The target is a barstar (barnase inhibitor) domain-containing protein from Cyanobacteriota: MNQHVAFMTSQPSPVVAANRQPTVEKVIEALSGQGIQVFYLDGREIYNKETFLTKAATAMNFPSYFGGNWDAFEECITDLTWYPAEKYVVIYERPDILAQADPTAWQTALDILRAAEEYWQAKNIPLNVFLLN

The starting antibody Fv, with residues tagged VH or VL and numbered sequentially along each chain: VH: EVQLVQSGAEVKKPGASVKVSCKASGYTFTKYKMHWVRQAPGQGLEWIGYIYPPLGRTTYARKFQGRVTMTADTSTSTVYMELSSLRSEDTAVYYCAREARGGQGYFDYWGQGTLVTVSS VL: DVQVTQSPSSLSASVGDRVTITCRSSQSLINSIGKNTLSWYLHKPGKAPQLLIYEASKRASGVPDRFSGSGSGTDFTLTISSLQPEDFATYYCQQYLDSPITFGQGTKVEIK

The predicted pose of the binder on its target:
Amino acid sequence: MNQHVAFMTSQPSPVVAANRQPTVEKVIEALSGQGIQVFYLDGREIYNKETFLTKAATAMNFPSYFGGNWDAFEECITDLTWYPAEKYVVIYERPDILAQADPTAWQTALDILRAAEEYWQAKNIPLNVFLLN
Amino acid sequence: EVQLVQSGAEVKKPGASVKVSCKASGYTFTKYKMHWVRQAPGQGLEWIGYIYPPLGRTTYARKFQGRVTMTADTSTSTVYMELSSLRSEDTAVYYCAREARGGQGYFDYWGQGTLVTVSS
Amino acid sequence: DVQVTQSPSSLSASVGDRVTITCRSSQSLINSIGKNTLSWYLHKPGKAPQLLIYEASKRASGVPDRFSGSGSGTDFTLTISSLQPEDFATYYCQQYLDSPITFGQGTKVEIK
């Protein structure tokens, strides 16, 4: 079972159900206005390991020393010293594209995102991943 | 200054286990992976595996799966490598090596090495 | 697994000589962000290995500029422009594109 769906927060005001870019943009604006550091992954551009790693590095502003592999992604997403915050949110739109095109990469990315959520929760700095189709 | 200080030489009999320590200082221990690499007499460098201390995540070379266990103690900034079911072929100098930050994959600092001798 | 092979296995040279060691990879070492994942180490008997070059061509801190690295993709070269007495050692290339990490078999450089 994908734990990332289970971490969608309930809010006092409803978050508009995501469809295309404008709806997701409003969610990002609302979260950023609450002082949450938001990272956006546009899954329309993500269809294999290489595009996932490239887009994640850009979205999370990984340092120029980023190693460009899954182990490096795990290390950087559990570091984030270049983007200190009291809360993090990852919004990943259209993850189904990667899931269909490269299921092994999809499973690896999910496993790392799940591990990152657990790590940050133990630090009392929530990092939550929202999967939007 | 970055330092990796390893435990002293060990002499073991076949079938025993050995646990080598590597104490790190001079950097933020939880931001870097620690690798183990060995060199048997007359041989080249052989990668054993790594540990990522904040998660306890390990990856081992296939040759060592089932015989090696790596652990980290973040309170003492120390990594341990335990190798079990020792054979004479396991006689080697064992090095800990710090991977450059961000999963870069190369090793910028090395411990002084620990000679493990396996003989009957 | 990614394999790297060094050439030559050994060589003898005089102080002041230009020495060249090659490393060939079984597949491209360019990673998803466009960097060459190849490093070079110097290893003397009784001492820890020492990083010389990373990213194929970047010199590590404190490494003399007589050491240089070049190449991309599958073919890489370590050059010592003017060999010094302290440079006799075994040199290793290492790929770090993916696990398992692998080293070349080593090149022993002996000073005549």

All structures and outcomes here are predictions about the interface, untested by experiment.

## Candidate 1

With VH K33M/Y52T and VL S32Y, the predicted effect is strongly negative against the starting design, our first template. No reliable binding mode emerges. Met cannot keep VH Lys33's salt bridge to target Glu75, and Thr lacks the ring that VH Tyr52 rests on that glutamate. Either loss could matter, but the three mutations cannot be separated.

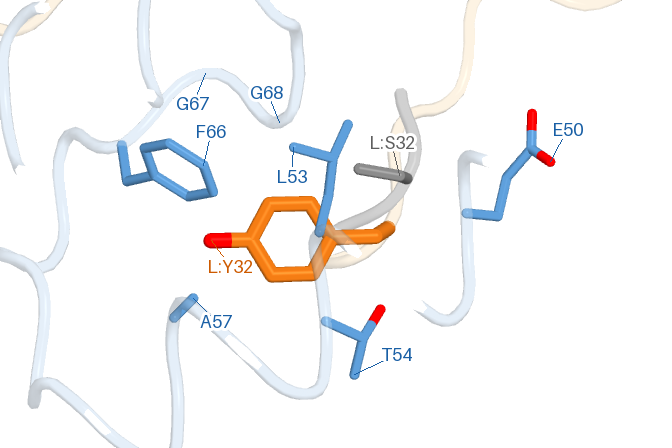
VL S32Y near target Glu50, Leu53 and Gly68, with the old side chain gray, the new one orange and target residues blue. In every panel, a dashed line is a polar contact in that particular model; the text counts only contacts that most of the models share.

## Candidate 2

VH K33N/G102L plus VL S32H has a strongly negative predicted effect. The complex is too uncertain to read contacts from. The charge at VH 33 goes again, and leucine may crowd the spot where the VH Gly102 backbone hydrogen-bonds to target Gly67 and Glu75.

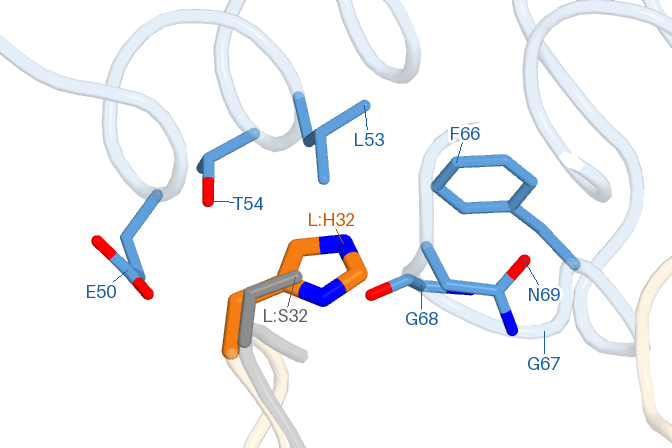
VL S32H, laid onto the template's pose, near target Glu50 and Gly68.

## Candidate 3

For VH Y50L/G102P with VL I33L, the prediction is strongly negative. VH Leu50 loses the tyrosine's hydrogen bond to target Asp71. VH Pro102 exchanges both backbone hydrogen bonds for packing against target Tyr65 and Cys76, while VL Leu33 keeps target Phe66 but loses Gly68. The new packing apparently cannot cover these losses.

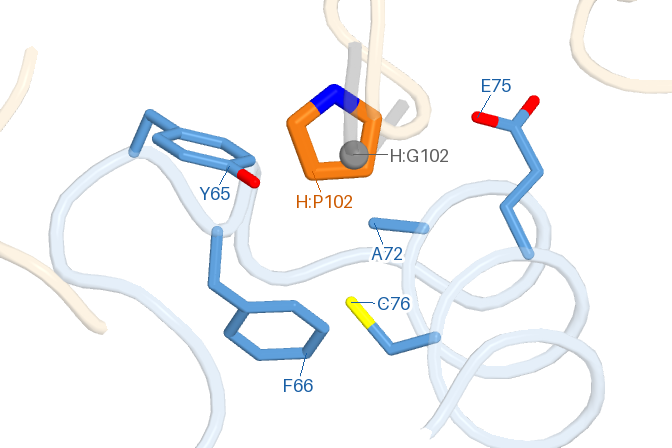
VH G102P beside target Tyr65, Glu75 and Cys76.

## Candidate 4

On its own, VH L55N has a negative predicted effect. This CDR-H2 leucine lies against target Glu74 and Tyr119, whereas asparagine only grazes Glu74. The helical surface here seems to favor nonpolar contact despite its charge.

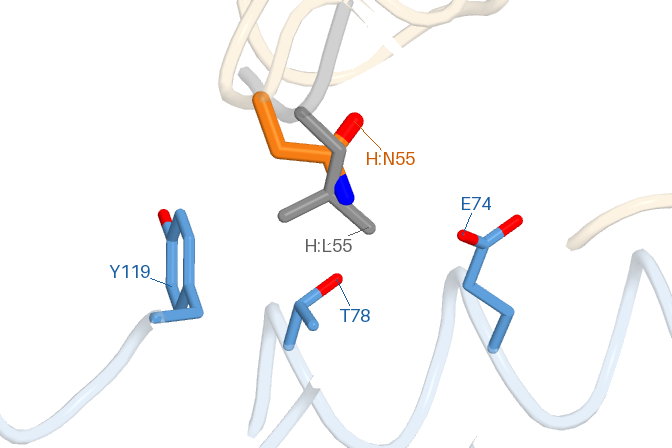
VH L55N with target Glu74, Thr78 and Tyr119.

## Candidate 5

The predicted effect of VL S32I is positive, and this becomes the template. The CDR-L1 serine touches target Glu50 and hydrogen-bonds to the Gly68 backbone. Isoleucine gives up that bond but packs against both residues and reaches target Leu53, so the added hydrophobic contact probably outweighs the loss. VH Leu55 also picks up target Thr78.

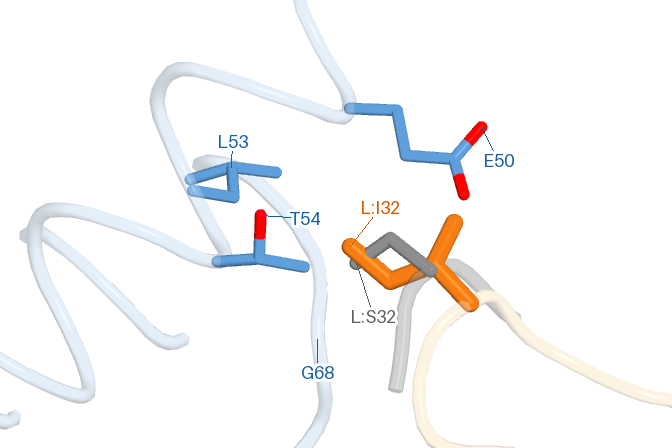
VL S32I among target Glu50, Leu53 and Gly68.

## Candidate 6

VH R57D/R101K/G102R comes out strongly negative in the prediction, with no dependable placement of the antibody. In the template, VH Arg57 pairs with target Glu74, which aspartate would likely repel. VH Lys101 retains the charge used at target Asp79, but VH Arg102 adds considerable bulk where the backbone approaches the target.

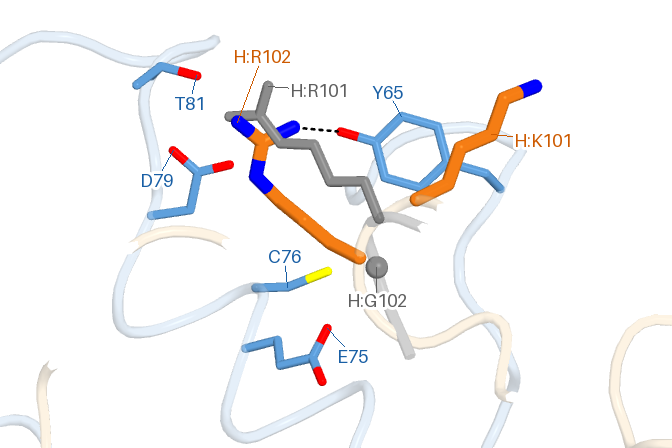
VH R101K/G102R near target Tyr65, Glu75 and Asp79.

## Candidate 7

VH K33R/G102A gives a positive predicted effect, and both mutations enter the template. In CDR-H1, VH Lys33 forms a salt bridge with target Glu75, while arginine's broad guanidinium group bridges to Asp71, Glu74 and Glu75. In CDR-H3, VH Ala102 keeps the backbone hydrogen bonds and adds contact with target Tyr65. The wider charge network is a plausible cause, though the pair is not separated here.

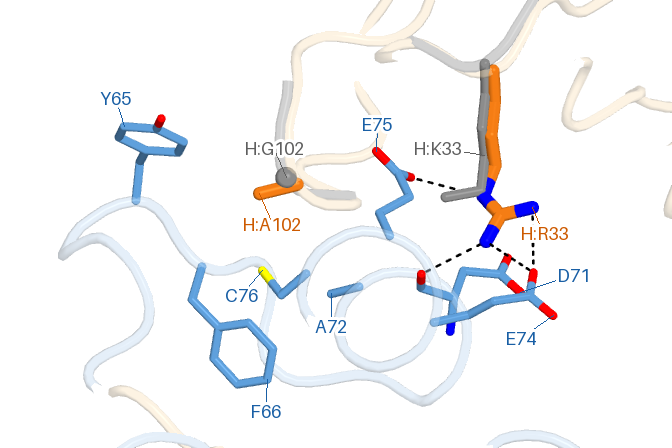
VH K33R/G102A with target Tyr65, Asp71, Glu74 and Glu75.

## Candidate 8

For VH K31R/A102G with VL I32F, the predicted effect is positive, so all three carry forward. VH Arg31 holds target Asp79 as lysine did. VH Gly102 keeps its backbone bonds but loses contact with target Tyr65, which gains a hydrogen bond from VH Arg101. VL Phe32 covers target Glu50, Leu53 and Gly68 but drops Thr54, and VL Asn31 loses its bond to target Gly67. These contacts do not clearly explain the gain.

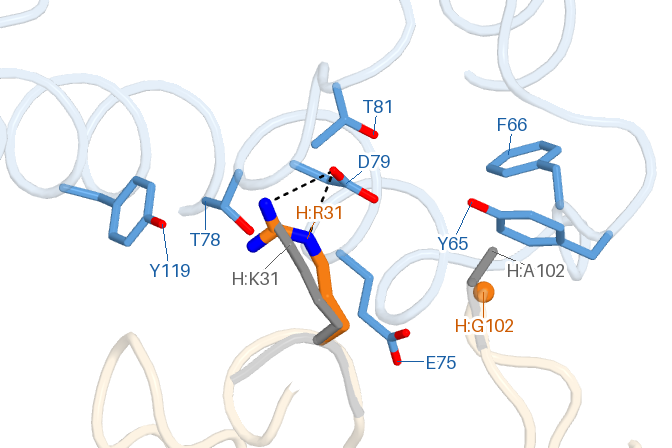
VH K31R/A102G near target Tyr65, Glu75 and Asp79.

## Candidate 9

The single mutation VH R33N has a strongly negative predicted effect, leaving no trustworthy model of the complex. Short, neutral asparagine cannot replace the salt bridges to target Asp71, Glu74 and Glu75, which suggests that this arginine anchors the interface.

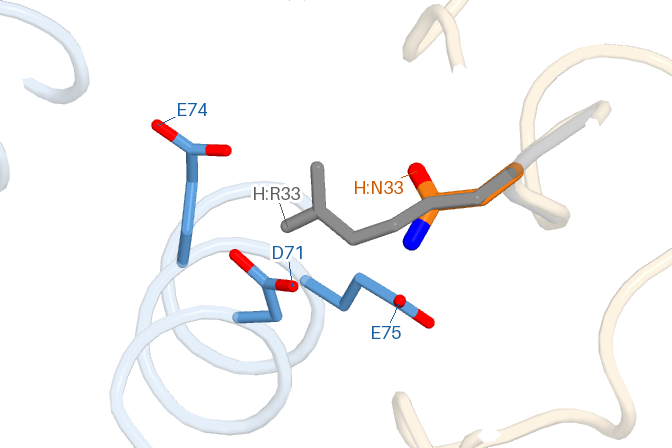
VH R33N, laid onto the template's pose, facing target Asp71, Glu74 and Glu75.

## Candidate 10

With VH R101Y, the predicted effect is negative. Tyrosine still lies against target Tyr65 but no longer hydrogen-bonds to it, and the salt bridge to target Asp79 becomes a hydrogen bond. Arginine seems better suited because it supplies charge, packing and hydrogen bonding together.

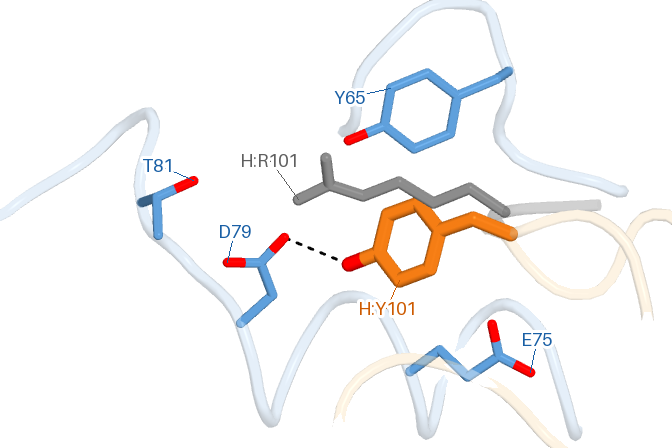
VH R101Y beside target Tyr65 and Asp79.

## Candidate 11

VH R31S/R33Y/R101K yields a negative prediction. VH Ser31 loses target Asp79. VH Tyr33 forfeits the salt bridges, yet still packs against target Asp71 and Glu75 and hydrogen-bonds to Glu74. Meanwhile, VH Lys101 pairs with target Glu75 and Asp79, and VH Arg57 gains target Asp71. That compensation may be why the drop is smaller than with VH R33N.

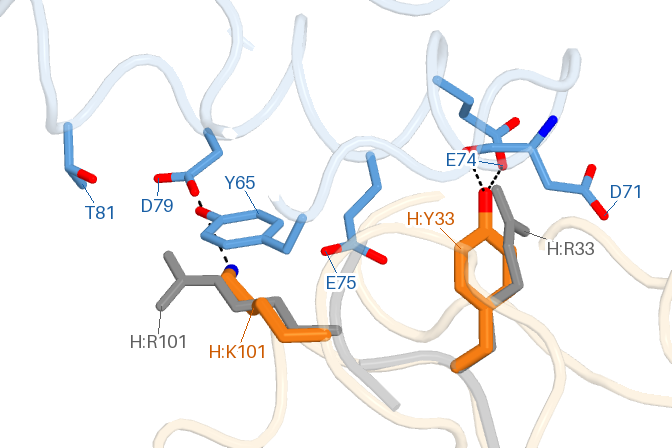
VH R33Y/R101K with target Asp71, Glu74, Glu75 and Asp79.

## Candidate 12

The predicted effect of VH R31Y/R33E/Y50W is strongly negative. VH Glu33 puts a negative charge beside target Glu75, likely turning attraction into repulsion. VH Tyr31 trades its salt bridge with target Asp79 for contact with Thr81, and VH Trp50 touches target Asp71 without the hydrogen bond. Each mutation removes a polar partner from the acidic helix.

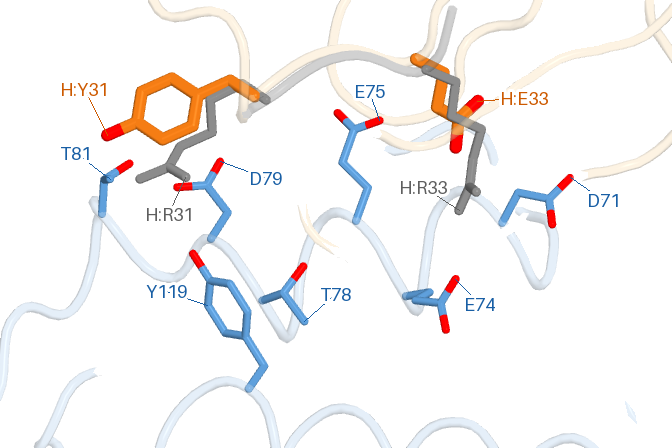
VH R31Y/R33E near target Glu75, Asp79 and Thr81.

## Candidate 13

Combining VH L55I/R57V with VL N31H is predicted to be strongly negative. No convincing pose results, so only the old contacts offer clues. Valine cannot maintain VH Arg57's salt bridge to target Glu74, and isoleucine's branching may disturb the fit of VH 55 against target Thr78 and Tyr119. VL Asn31 has little contact to lose.

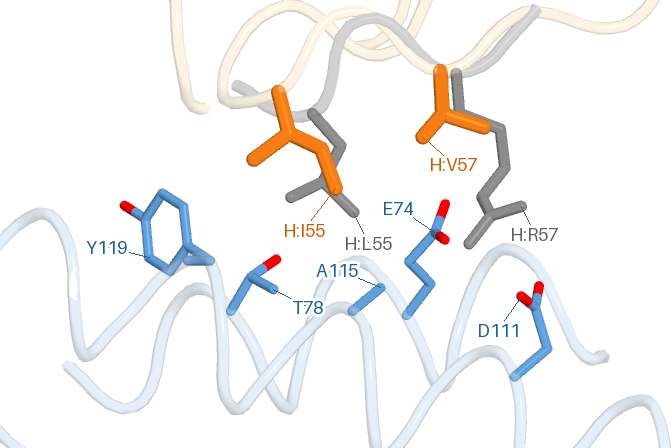
VH L55I/R57V, laid onto the template's pose, near target Glu74, Thr78 and Tyr119.

## Candidate 14

VH G102N/G103Q with VL K35R produces a large negative predicted effect. Both new VH side chains contact target Tyr65, and VL Arg35 bonds to the backbone of target Ser64 and Phe66. However, the glycines' backbone bonds to target Gly67, Asn69 and Glu75 disappear, as do VH Arg33's salt bridges to target Asp71 and Glu74. A bulkier CDR-H3 probably displaces its neighbors.

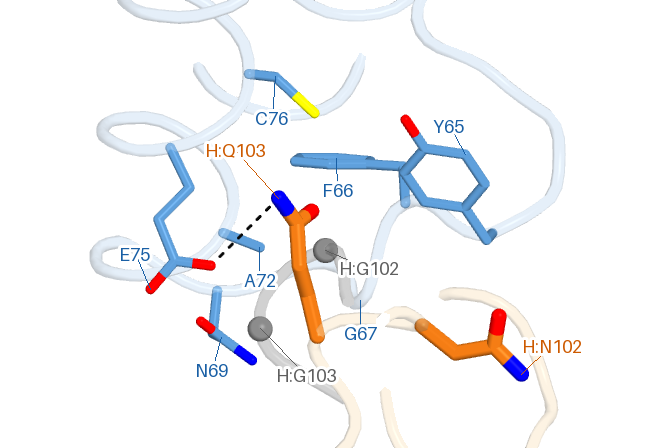
VH G102N/G103Q among target Tyr65, Gly67, Asn69 and Glu75.

## Candidate 15

For VH Y52R/E99Y, the predicted effect is strongly negative. Replacing VH Glu99 removes a like charge near target Glu75, but tyrosine makes almost no contact. VH Arg52 keeps the hydrogen bond to target Thr78 while losing the ring's packing on Glu74 and Glu75, and VH Arg31, Tyr50 and Leu55 lose packing too. A more favorable charge apparently cannot offset a poorer fit.

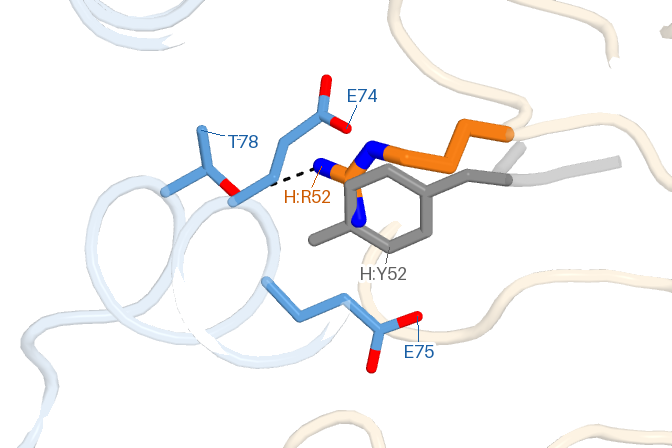
VH Y52R beside target Glu74, Glu75 and Thr78.

## Candidate 16

Tested alone, VH G102P has a negative predicted effect. Proline touches target Tyr65, Phe66, Ala72 and Cys76 and keeps the Gly67 bond. With no backbone NH, though, it loses the hydrogen bond to target Glu75, and VH Arg101 and Gln104 stop packing against target Tyr65. Those losses likely dominate.

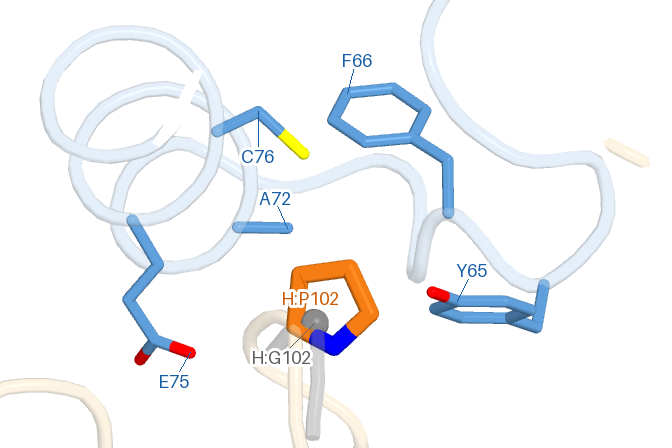
VH G102P with target Tyr65, Phe66, Ala72, Glu75 and Cys76.

## Candidate 17

VH Y50K with VL F32L is predicted to be roughly neutral, and the template stays. VH Lys50 replaces tyrosine's hydrogen bond and packing at target Asp71 with a salt bridge, although VH Glu99 now sits near that aspartate too. VL Leu32 touches target Lys49 and Glu50 but leaves Leu53 and Gly68. The mutations may each be harmless, or they may cancel.

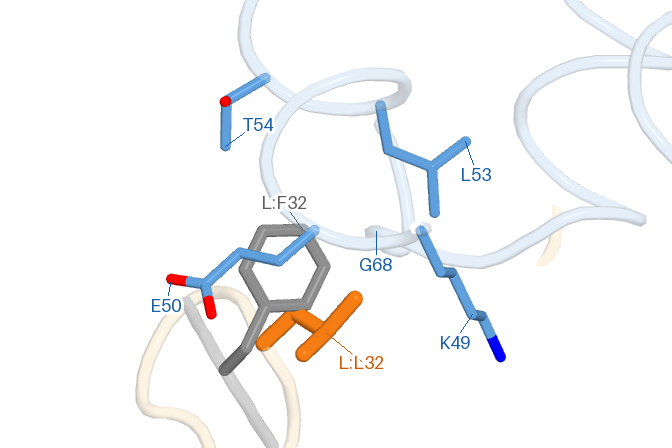
VL F32L near target Lys49, Glu50, Leu53 and Gly68.

## The resulting design

The best design is candidate 8, which differs from the start by VH K31R/K33R and VL S32F. Its interface is confidently modelled and predicted to be far better than the starting one.

Its sequence: VH: EVQLVQSGAEVKKPGASVKVSCKASGYTFTRYRMHWVRQAPGQGLEWIGYIYPPLGRTTYARKFQGRVTMTADTSTSTVYMELSSLRSEDTAVYYCAREARGGQGYFDYWGQGTLVTVSS VL: DVQVTQSPSSLSASVGDRVTITCRSSQSLINFIGKNTLSWYLHKPGKAPQLLIYEASKRASGVPDRFSGSGSGTDFTLTISSLQPEDFATYYCQQYLDSPITFGQGTKVEIK

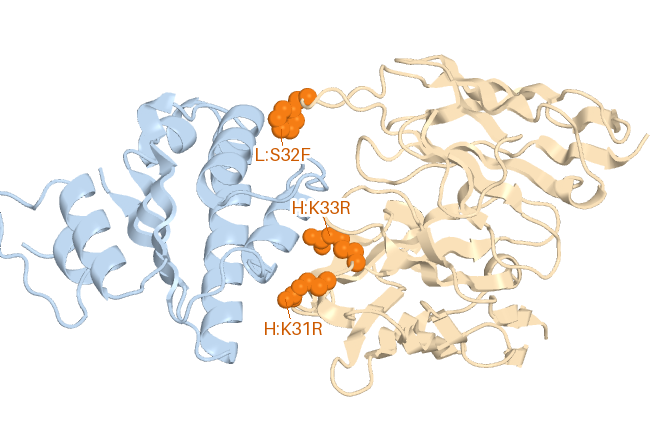
The final complex, with the target pale blue, the binder pale orange and side chains that differ from the start as orange spheres.

## What this target wants

The predictions favor long, positively charged side chains facing the target's acidic helix. The clearest case is VH Arg33, spanning target Asp71, Glu74 and Glu75, followed by VH Arg101 at target Asp79 and Tyr65. VH Arg31 and Arg57 extend that network, though neither is tested alone.

Around those charges, the models favor close packing: leucine at VH 55, probably tyrosine at VH 52, and a hydrophobic residue such as isoleucine or phenylalanine at VL 32 to reach target Leu53. VH 50 appears to need a polar partner for target Asp71, such as tyrosine or lysine. CDR-H3 does best with glycine or alanine at VH 102 and glycine at VH 103, which let the backbone hydrogen-bond to the target.

The predictions argue against neutral or acidic residues at VH 33, proline or bulk at VH 102 and 103, and new contacts that cost existing salt bridges or the CDR-H3 backbone bonds.